Mutating a minibinder against a Nudix hydrolase domain-containing protein

The target is a Nudix hydrolase domain-containing protein from Campylobacterales.

Target sequence: MASLVKAYGIVPYYVKGDDIKILLCKSVASKDRWGCLKGTKTRNETAYECAKREFFEESSISVDVALFEEYFEQLNDDKDVGVWLVNFKNIENIEKYFINDTLKEQYLSWENSKVKFFSLNNLPKIKKKQQDLINEIKDFLKSKNLHH

Starting binder sequence: SEREKIIEALMDLLDASLDMEAAVKAELNRMKNTGTGSEEEVEFLKDLYEALGDLAIATSKAIAKLEQ

In silico complex, binder last:
Amino acid sequence: MASLVKAYGIVPYYVKGDDIKILLCKSVASKDRWGCLKGTKTRNETAYECAKREFFEESSISVDVALFEEYFEQLNDDKDVGVWLVNFKNIENIEKYFINDTLKEQYLSWENSKVKFFSLNNLPKIKKKQQDLINEIKDFLKSKNLHH
Amino acid sequence: SEREKIIEALMDLLDASLDMEAAVKAELNRMKNTGTGSEEEVEFLKDLYEALGDLAIATSKAIAKLEQ
Repeated sequence: MASLVKAYGIVPYYVKGDDIKILLCKSVASKDRWGCLKGTKTRNETAYECAKREFFEESSISVDVALFEEYFEQLNDDKDVGVWLVNFKNIENIEKYFINDTLKEQYLSWENSKVKFFSLNNLPKIKKKQQDLINEIKDFLKSKNLHH
Repeated sequence: SEREKIIEALMDLLDASLDMEAAVKAELNRMKNTGTGSEEEVEFLKDLYEALGDLAIATSKAIAKLEQ
């Protein structure tokens, strides 16, 4: 059940001890659910270019596509969502953008009220059309970390 | 066929609505970053952004239905 409307984005993660955290956003709309930093692709860009552009628009952080890791997607009848994992240890000066795992207000786009890292063991409510996507990412990251 | 012509027109509409949605989003970000735009202009552009997204989704579904 795929759509011609495609959205792409990036899910940053970092590992601290036994904990793994991923970056999520909450829109200024009145919903209490969180989702990925992503946006719709236009015809004149690749999916990689879209993900990089949308992530920059929503976080002010520029991520080289060479740093993109595993790809995950969820197909829906209204919009397909695809995202790449990025290990934030590989991004220089990343700490300047955050206070207490929360993106500083000056870096937010108009769309989001908050952008924050969450532990995989304490994820917030997820948008229904991204729940399966986030579950797959969680399972993958926990499995990968087991082999450190 | 007329069905094929309708599908082609819907594909063009889809592309245009996605391009316009992206342009409106970029303008809203620019206005936020520069502190420009009245509250009325910002609210109008937010409404337009949402409408363009809804149009793209509806258009995508119409194409899928016609291709059955």

Every structure and outcome here is a computed prediction, and none comes from measurement.

Problem 1. The starting binder is the baseline. In its first helix, E21 forms a hydrogen bond with T40, on a strand of the target. What does E21K do? Solution. The variant is predicted to bind worse and is dropped. The lysine lacks that hydrogen bond and sits near the target's K79, so like charges probably repel. Binder D19 also loses its salt bridge to target R43.

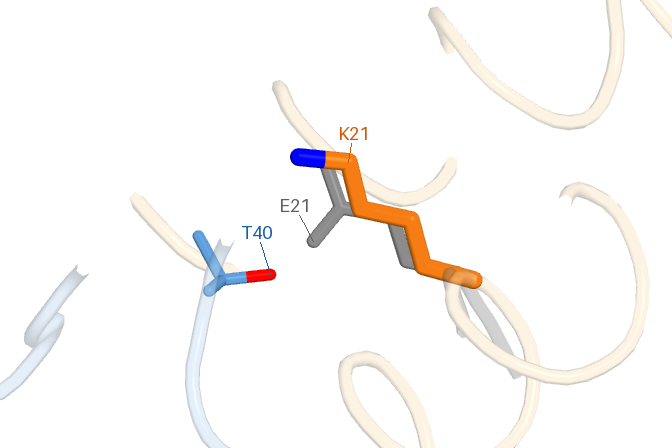
E21K beside target T40, with the old side chain in gray, the new one in orange and target residues in blue. Throughout, dashed lines are the polar contacts of just the one model drawn; the text goes by what most predictions agree on, which may be fewer bonds.

Problem 2. Binder D15, in the first helix, forms a salt bridge with target R43, and I57, in the second, rests against target D78. How do D15A and I57L fare together? Solution. Predicted affinity is lower, and neither is kept. The alanine still touches R43 but cannot pair with its charge, while the leucine contacts target V5 and D78. Binder S60 loses its hydrogen bonds to target S3 and L4. These polar losses may outweigh the added packing, though the mutations cannot be judged separately.

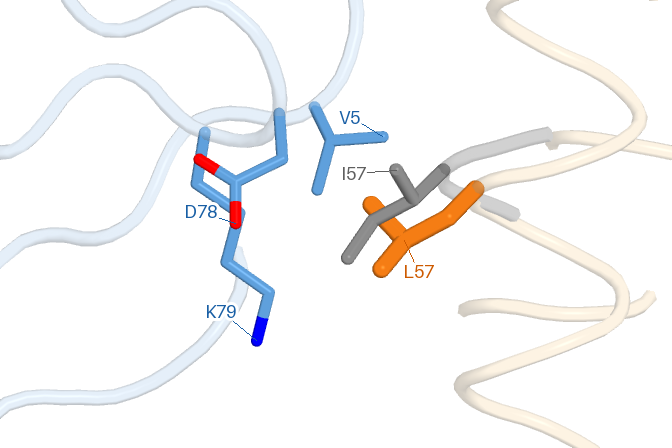
I57L with target V5, D78 and K79.

Problem 3. S60, in the binder's second helix, hydrogen-bonds to target S3 and the backbone of L4. What follows from S60R? Solution. By the model, the variant is far less likely to bind, and it is discarded. No reliable bound arrangement emerges. Arginine is probably too long to replace a small hydroxyl group held so close to the target's backbone.

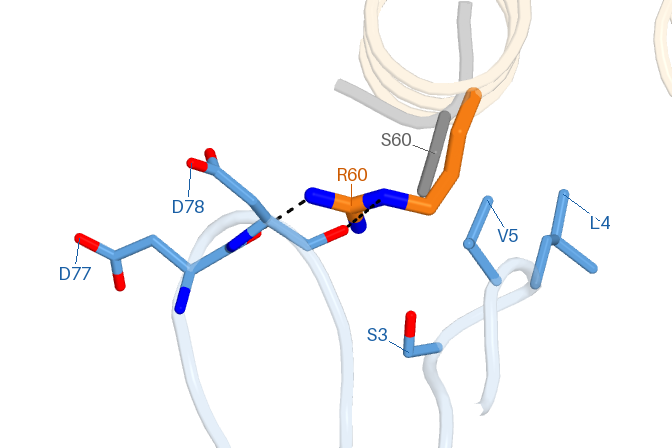
S60R with target S3, L4, V5, D77 and D78.

Problem 4. D19, in the binder's first helix, makes a salt bridge with target R43 in the baseline. What is the effect of D19G? Solution. Predicted affinity is about the same, and the baseline stands. The glycine only grazes target T42. The bridge appears dispensable, perhaps because binder D15 also pairs with R43.

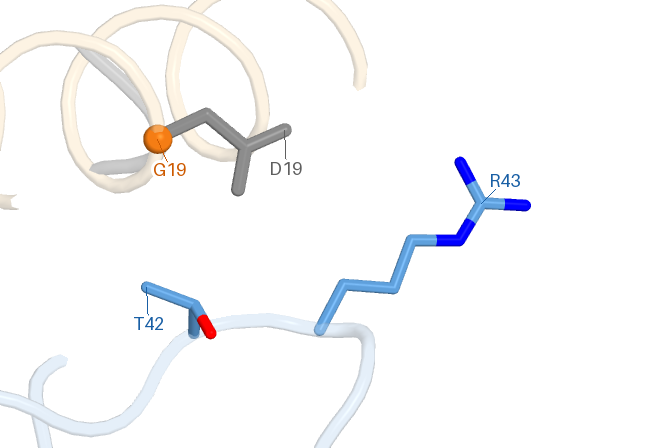
D19G with target T42 and R43.

Problem 5. In the binder's second helix, Y49 lies against target W110 and hydrogen-bonds to E111, while E50 has no lasting target contact. What happens with Y49A and E50Y? Solution. The pair is expected to help, and both mutations enter the baseline. A49 and Y50 each touch W110, as binder K25 now does, although K25 gives up its salt bridges to target E54 and E58. Moving the aromatic ring along by one position may enclose the tryptophan better, but the gain belongs to the pair.

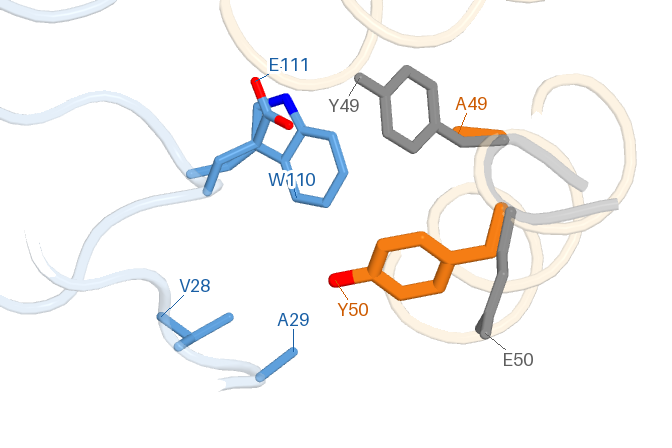
Y49A and E50Y with target V28, A29, W110 and E111.

Problem 6. Binder S60 still hydrogen-bonds to target S3 and L4. How does S60V compare with the baseline? Solution. It is a much poorer predicted binder, so serine stays. The model cannot place the variant on the target with confidence. Valine is far smaller than arginine, but it is branched and has no hydroxyl, which suggests that this site needs serine's hydrogen bonding, its compactness or both.

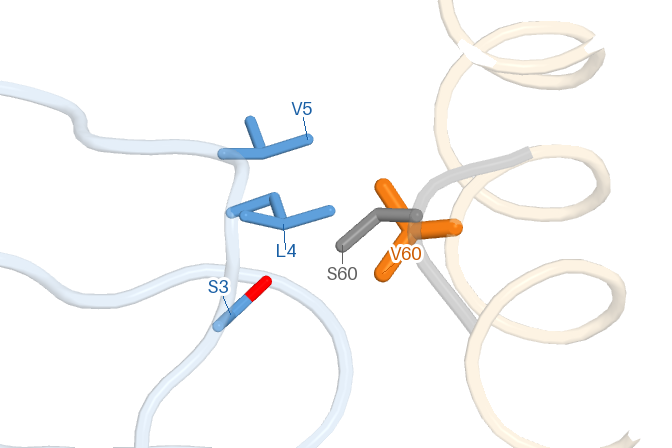
S60V with target S3, L4 and V5.

Problem 7. Binder N29, in the first helix, lightly brushes target E57, S109 and W110, and I63, in the second, leans on target L4. What do N29D and I63F do? Solution. Together they are expected to hurt and are set aside. The aspartate makes a hydrogen bond to the W110 backbone but brings negative charge near target E57. The phenylalanine keeps the L4 contact. Repulsion is a plausible cause, although the larger ring may contribute.

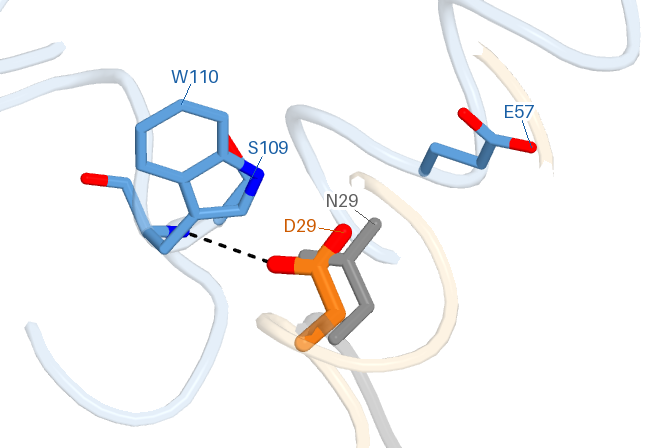
N29D with target E57, S109 and W110.

Problem 8. G53, in the binder's second helix, makes no persistent contact with the target. What does G53M change? Solution. This variant is predicted to bind better and becomes the baseline. The methionine reaches target T40, while binder K25 regains its salt bridge to target E54 and loses its packing against E111. A flexible nonpolar side chain probably fills space that glycine leaves empty, and methionine also generally suits a helix better.

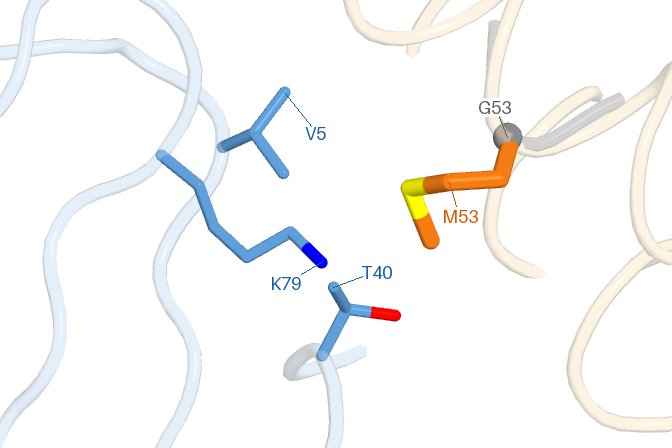
G53M with target V5, T40 and K79.

Problem 9. In the binder's second helix, K46 rests on target W110 and I63 on target L4. What comes of K46I with I63M? Solution. The result is a poorer predicted binder, and the baseline is unchanged. Each new side chain keeps its predecessor's partner, but binder A49 and Y50 lose contact with W110. The branched isoleucine may disturb the fit around the tryptophan, though the methionine's share is unknown.

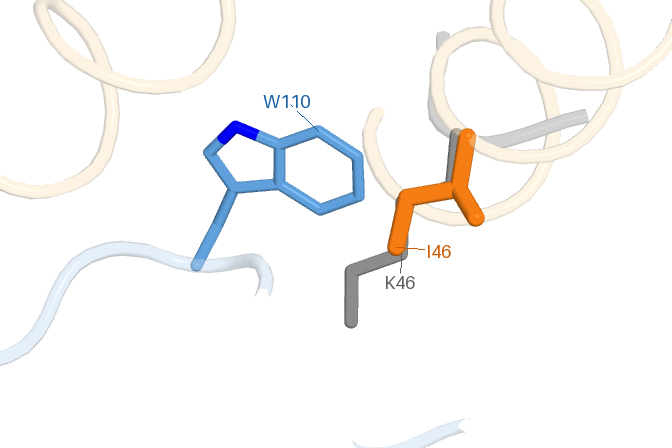
K46I with target W110.

Problem 10. M11, in the binder's first helix, touches target L4. How does M11V fare? Solution. The model finds it about as likely to bind as the baseline, and methionine is retained. The shorter valine has no consistent target contact. That seems to cost little, possibly because binder L14 and I63 also lie against L4 in the baseline.

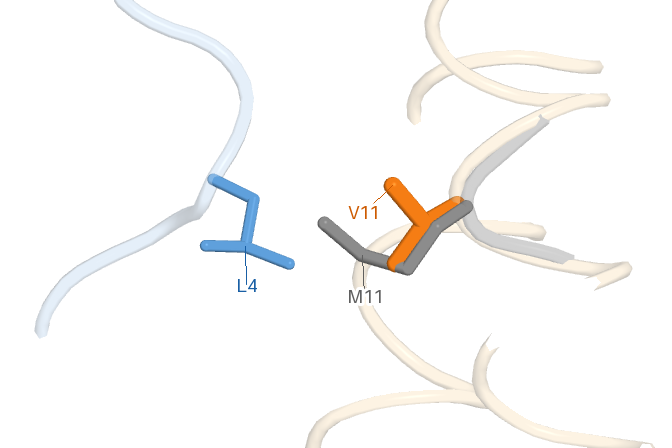
M11V with target L4.

Problem 11. Binder E21 hydrogen-bonds to target T40, and binder S60 to target S3 and L4. What is the outcome of E21N with S60I? Solution. Predicted affinity is much lower, and both are rejected. The modelled complex is too uncertain for its contacts to be read. Isoleucine, like valine, is branched and lacks a hydroxyl, so S60I could account for the drop, but the shorter side chain at binder position 21 may add to it.

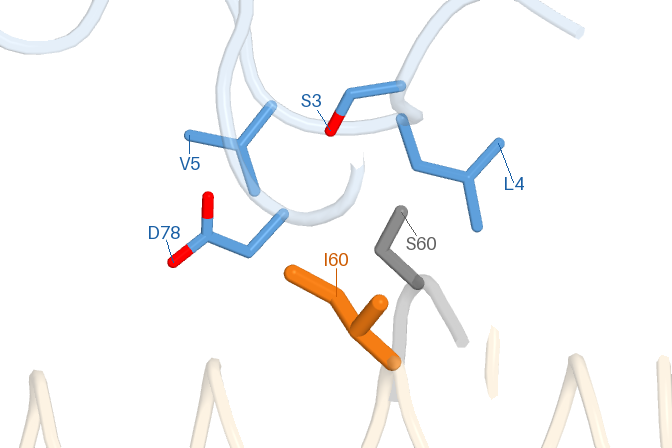
S60I with target S3, L4, V5 and D78.

Problem 12. Binder Y50 sits against target W110, and binder I63 against target L4. What do Y50Q and I63A do together? Solution. The variant is less likely to bind, by the model, and is not carried forward. The glutamine makes no lasting contact, the alanine hardly reaches L4, and binder A49 loses W110. Binder K32 gains contact with W110 and binder K61 a salt bridge to target D77, apparently too little to offset the nonpolar surface removed at the mutated sites.

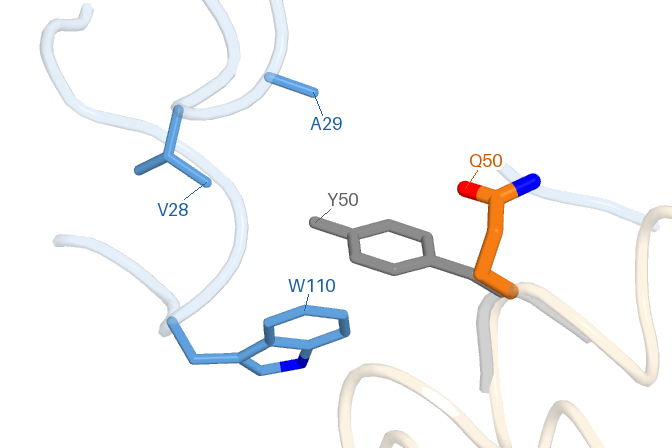
Y50Q with target V28, A29 and W110.

Problem 13. L18, in the binder's first helix, makes only light contact with target V5, T40, K41 and T42. What happens with L18W? Solution. The mutation is expected to hurt greatly, so leucine remains. The prediction yields no dependable placement of the binder. A lightly touching residue need not have room to grow, and the large, rigid tryptophan probably does not fit here.

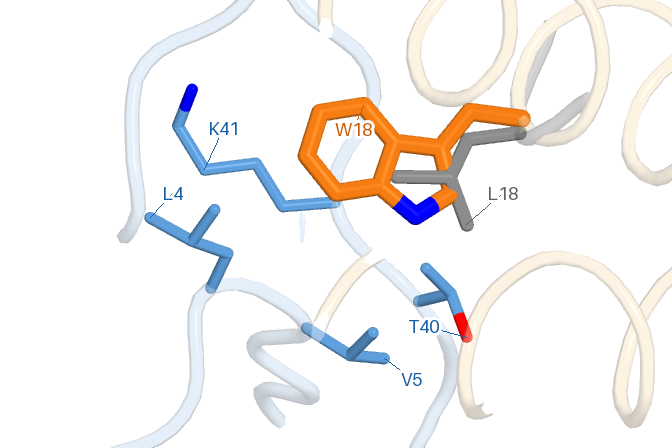
L18W with target L4, V5, T40 and K41.

Problem 14. A22, in the binder's first helix, just grazes target T42. How does A22P compare? Solution. It is predicted to bind worse and is left behind. The proline sits more firmly against T42, and binder M53 gains contact with target K79, so the contacts do not explain the loss. Proline lacks the backbone NH that a helix uses for hydrogen bonding and may distort this one.

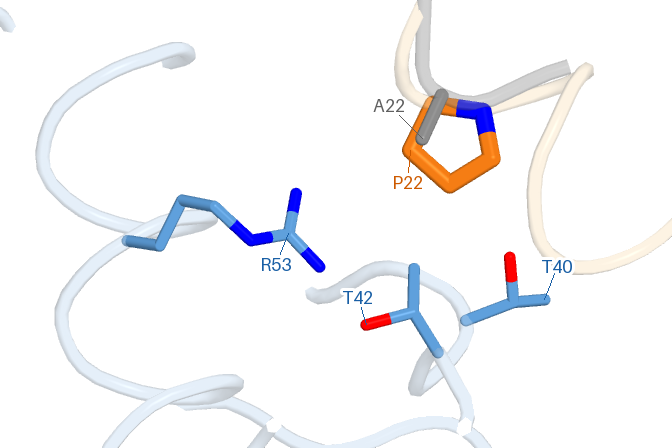
A22P with target T40, T42 and R53.

Problem 15. The baseline still has A22 in faint contact with target T42. What does A22R do? Solution. Predicted affinity is higher, and the mutation joins the baseline. The arginine lies along target T42 and R53, hydrogen-bonds to T42 and forms a salt bridge with target E45. These gains apparently outweigh the nearby positive charge of R53. Unlike proline, arginine also sits comfortably in a helix.

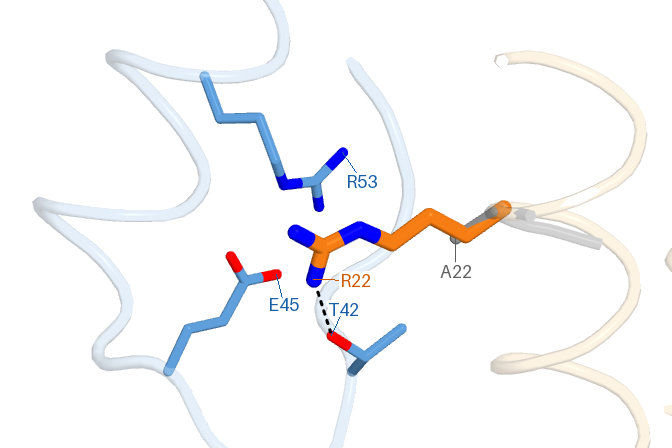
A22R with target T42, E45 and R53.

Problem 16. In the current baseline, binder L18 rests against target T40. What is the effect of L18S? Solution. The variant is predicted to bind far worse and is dropped. The serine only skims target T40, K41 and T42. Binder E21 and M53 lose their contacts with T40, and binder K25 loses its bridge to target E54. Taken with L18W, this suggests that a medium-sized nonpolar side chain seats the surrounding interface.

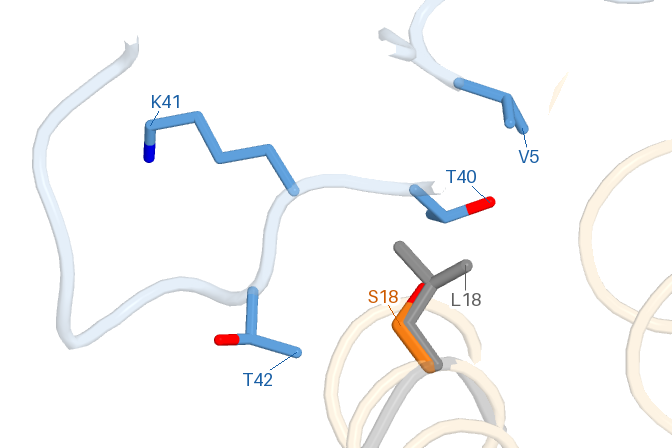
L18S with target V5, T40, K41 and T42.

Problem 17. K25, in the binder's first helix, forms salt bridges with target E54 and E111 and lies against W110. What follows from K25V? Solution. This is a poorer predicted binder, and lysine is kept. The valine scarcely reaches target E57 and W110. Binder R22 picks up bridges to target E54 and E57 but loses its hydrogen bond to T42, and binder N29 bonds to target E57. Binder L18 and E21 lose T40. The acidic patch seems to favor lysine's reach and charge, and the substitute pairings apparently do not compensate.

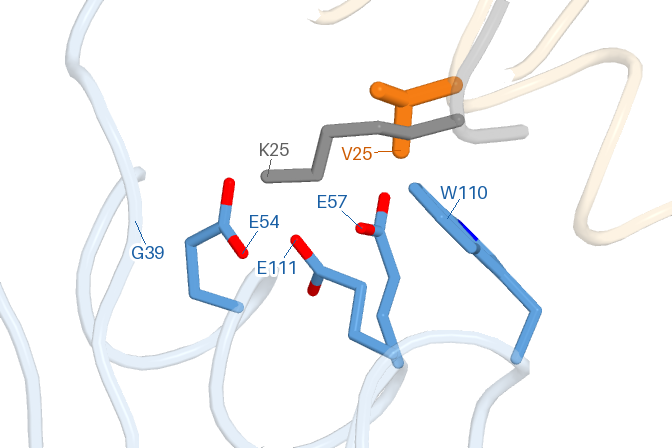
K25V with target G39, E54, E57, W110 and E111.

Problem 18. Binder L18 contacts target T40, while binder N29 touches target S109 and hydrogen-bonds to the W110 backbone. How do L18H and N29V fare? Solution. The model makes this variant much less likely to bind, and neither mutation is kept. The histidine contacts target V5 and T40, but the valine has no stable partner. Binder E21 loses its bond to T40, K25 its bridge to target E54, and K32 its packing against target S109. A polar ring may be a poor replacement for leucine, consistent with the other mutations there, though N29V could share the cost.

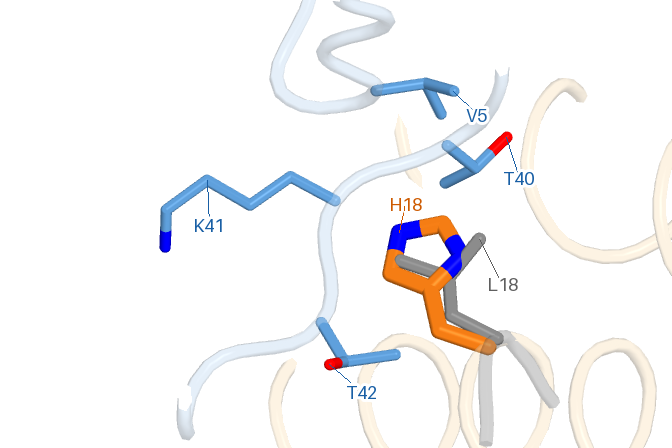
L18H with target V5, T40, K41 and T42.

The best design overall is variant 15, which carries A22R, Y49A, E50Y and G53M. It is predicted to bind far better than the starting binder, and its interface is modelled with confidence.

Final binder sequence: SEREKIIEALMDLLDASLDMERAVKAELNRMKNTGTGSEEEVEFLKDLAYALMDLAIATSKAIAKLEQ

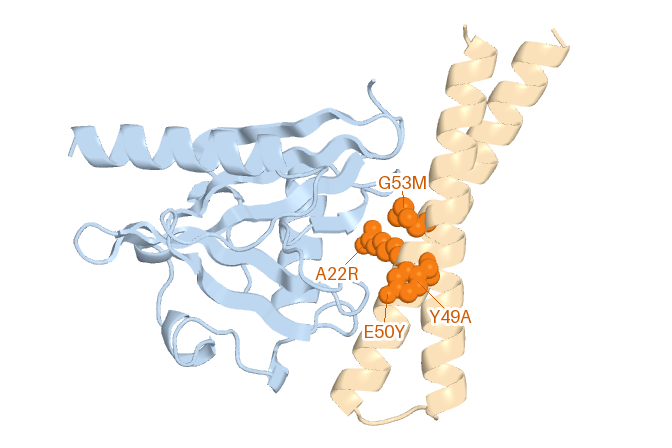
The whole final complex, with the target in pale blue, the binder in pale orange and the side chains that differ from the start as orange spheres.

Around target T40, the predictions favor a medium-sized nonpolar residue at binder position 18, a glutamate at 21 for hydrogen bonding, and a methionine at 53 for packing. Near target S3 and L4, they favor a small serine at binder position 60, bonded to the target's backbone. Every variant that changes binder L18 or S60 has much lower predicted affinity.

The target's charged surface is best met, in the model, by long basic side chains: binder R22 toward target E45 and T42, and binder K25 toward target E54 and E111. Target W110 is covered by binder K25, L28, K46, A49 and Y50, with alanine at 49 and tyrosine at 50 favored as a pair. Binder M11 and D19 each tolerate the one substitution tried. Binder D15, N29, K46, I57 and I63 change only in paired mutations, so their individual importance remains uncertain.

The predictions argue against bulky or branched residues at binder position 60, very large or polar ones at 18, proline at 22 and a short uncharged residue at 25. They also disfavor positive charge at binder position 21, near target K79, and, less certainly, negative charge at binder position 29, near target E57.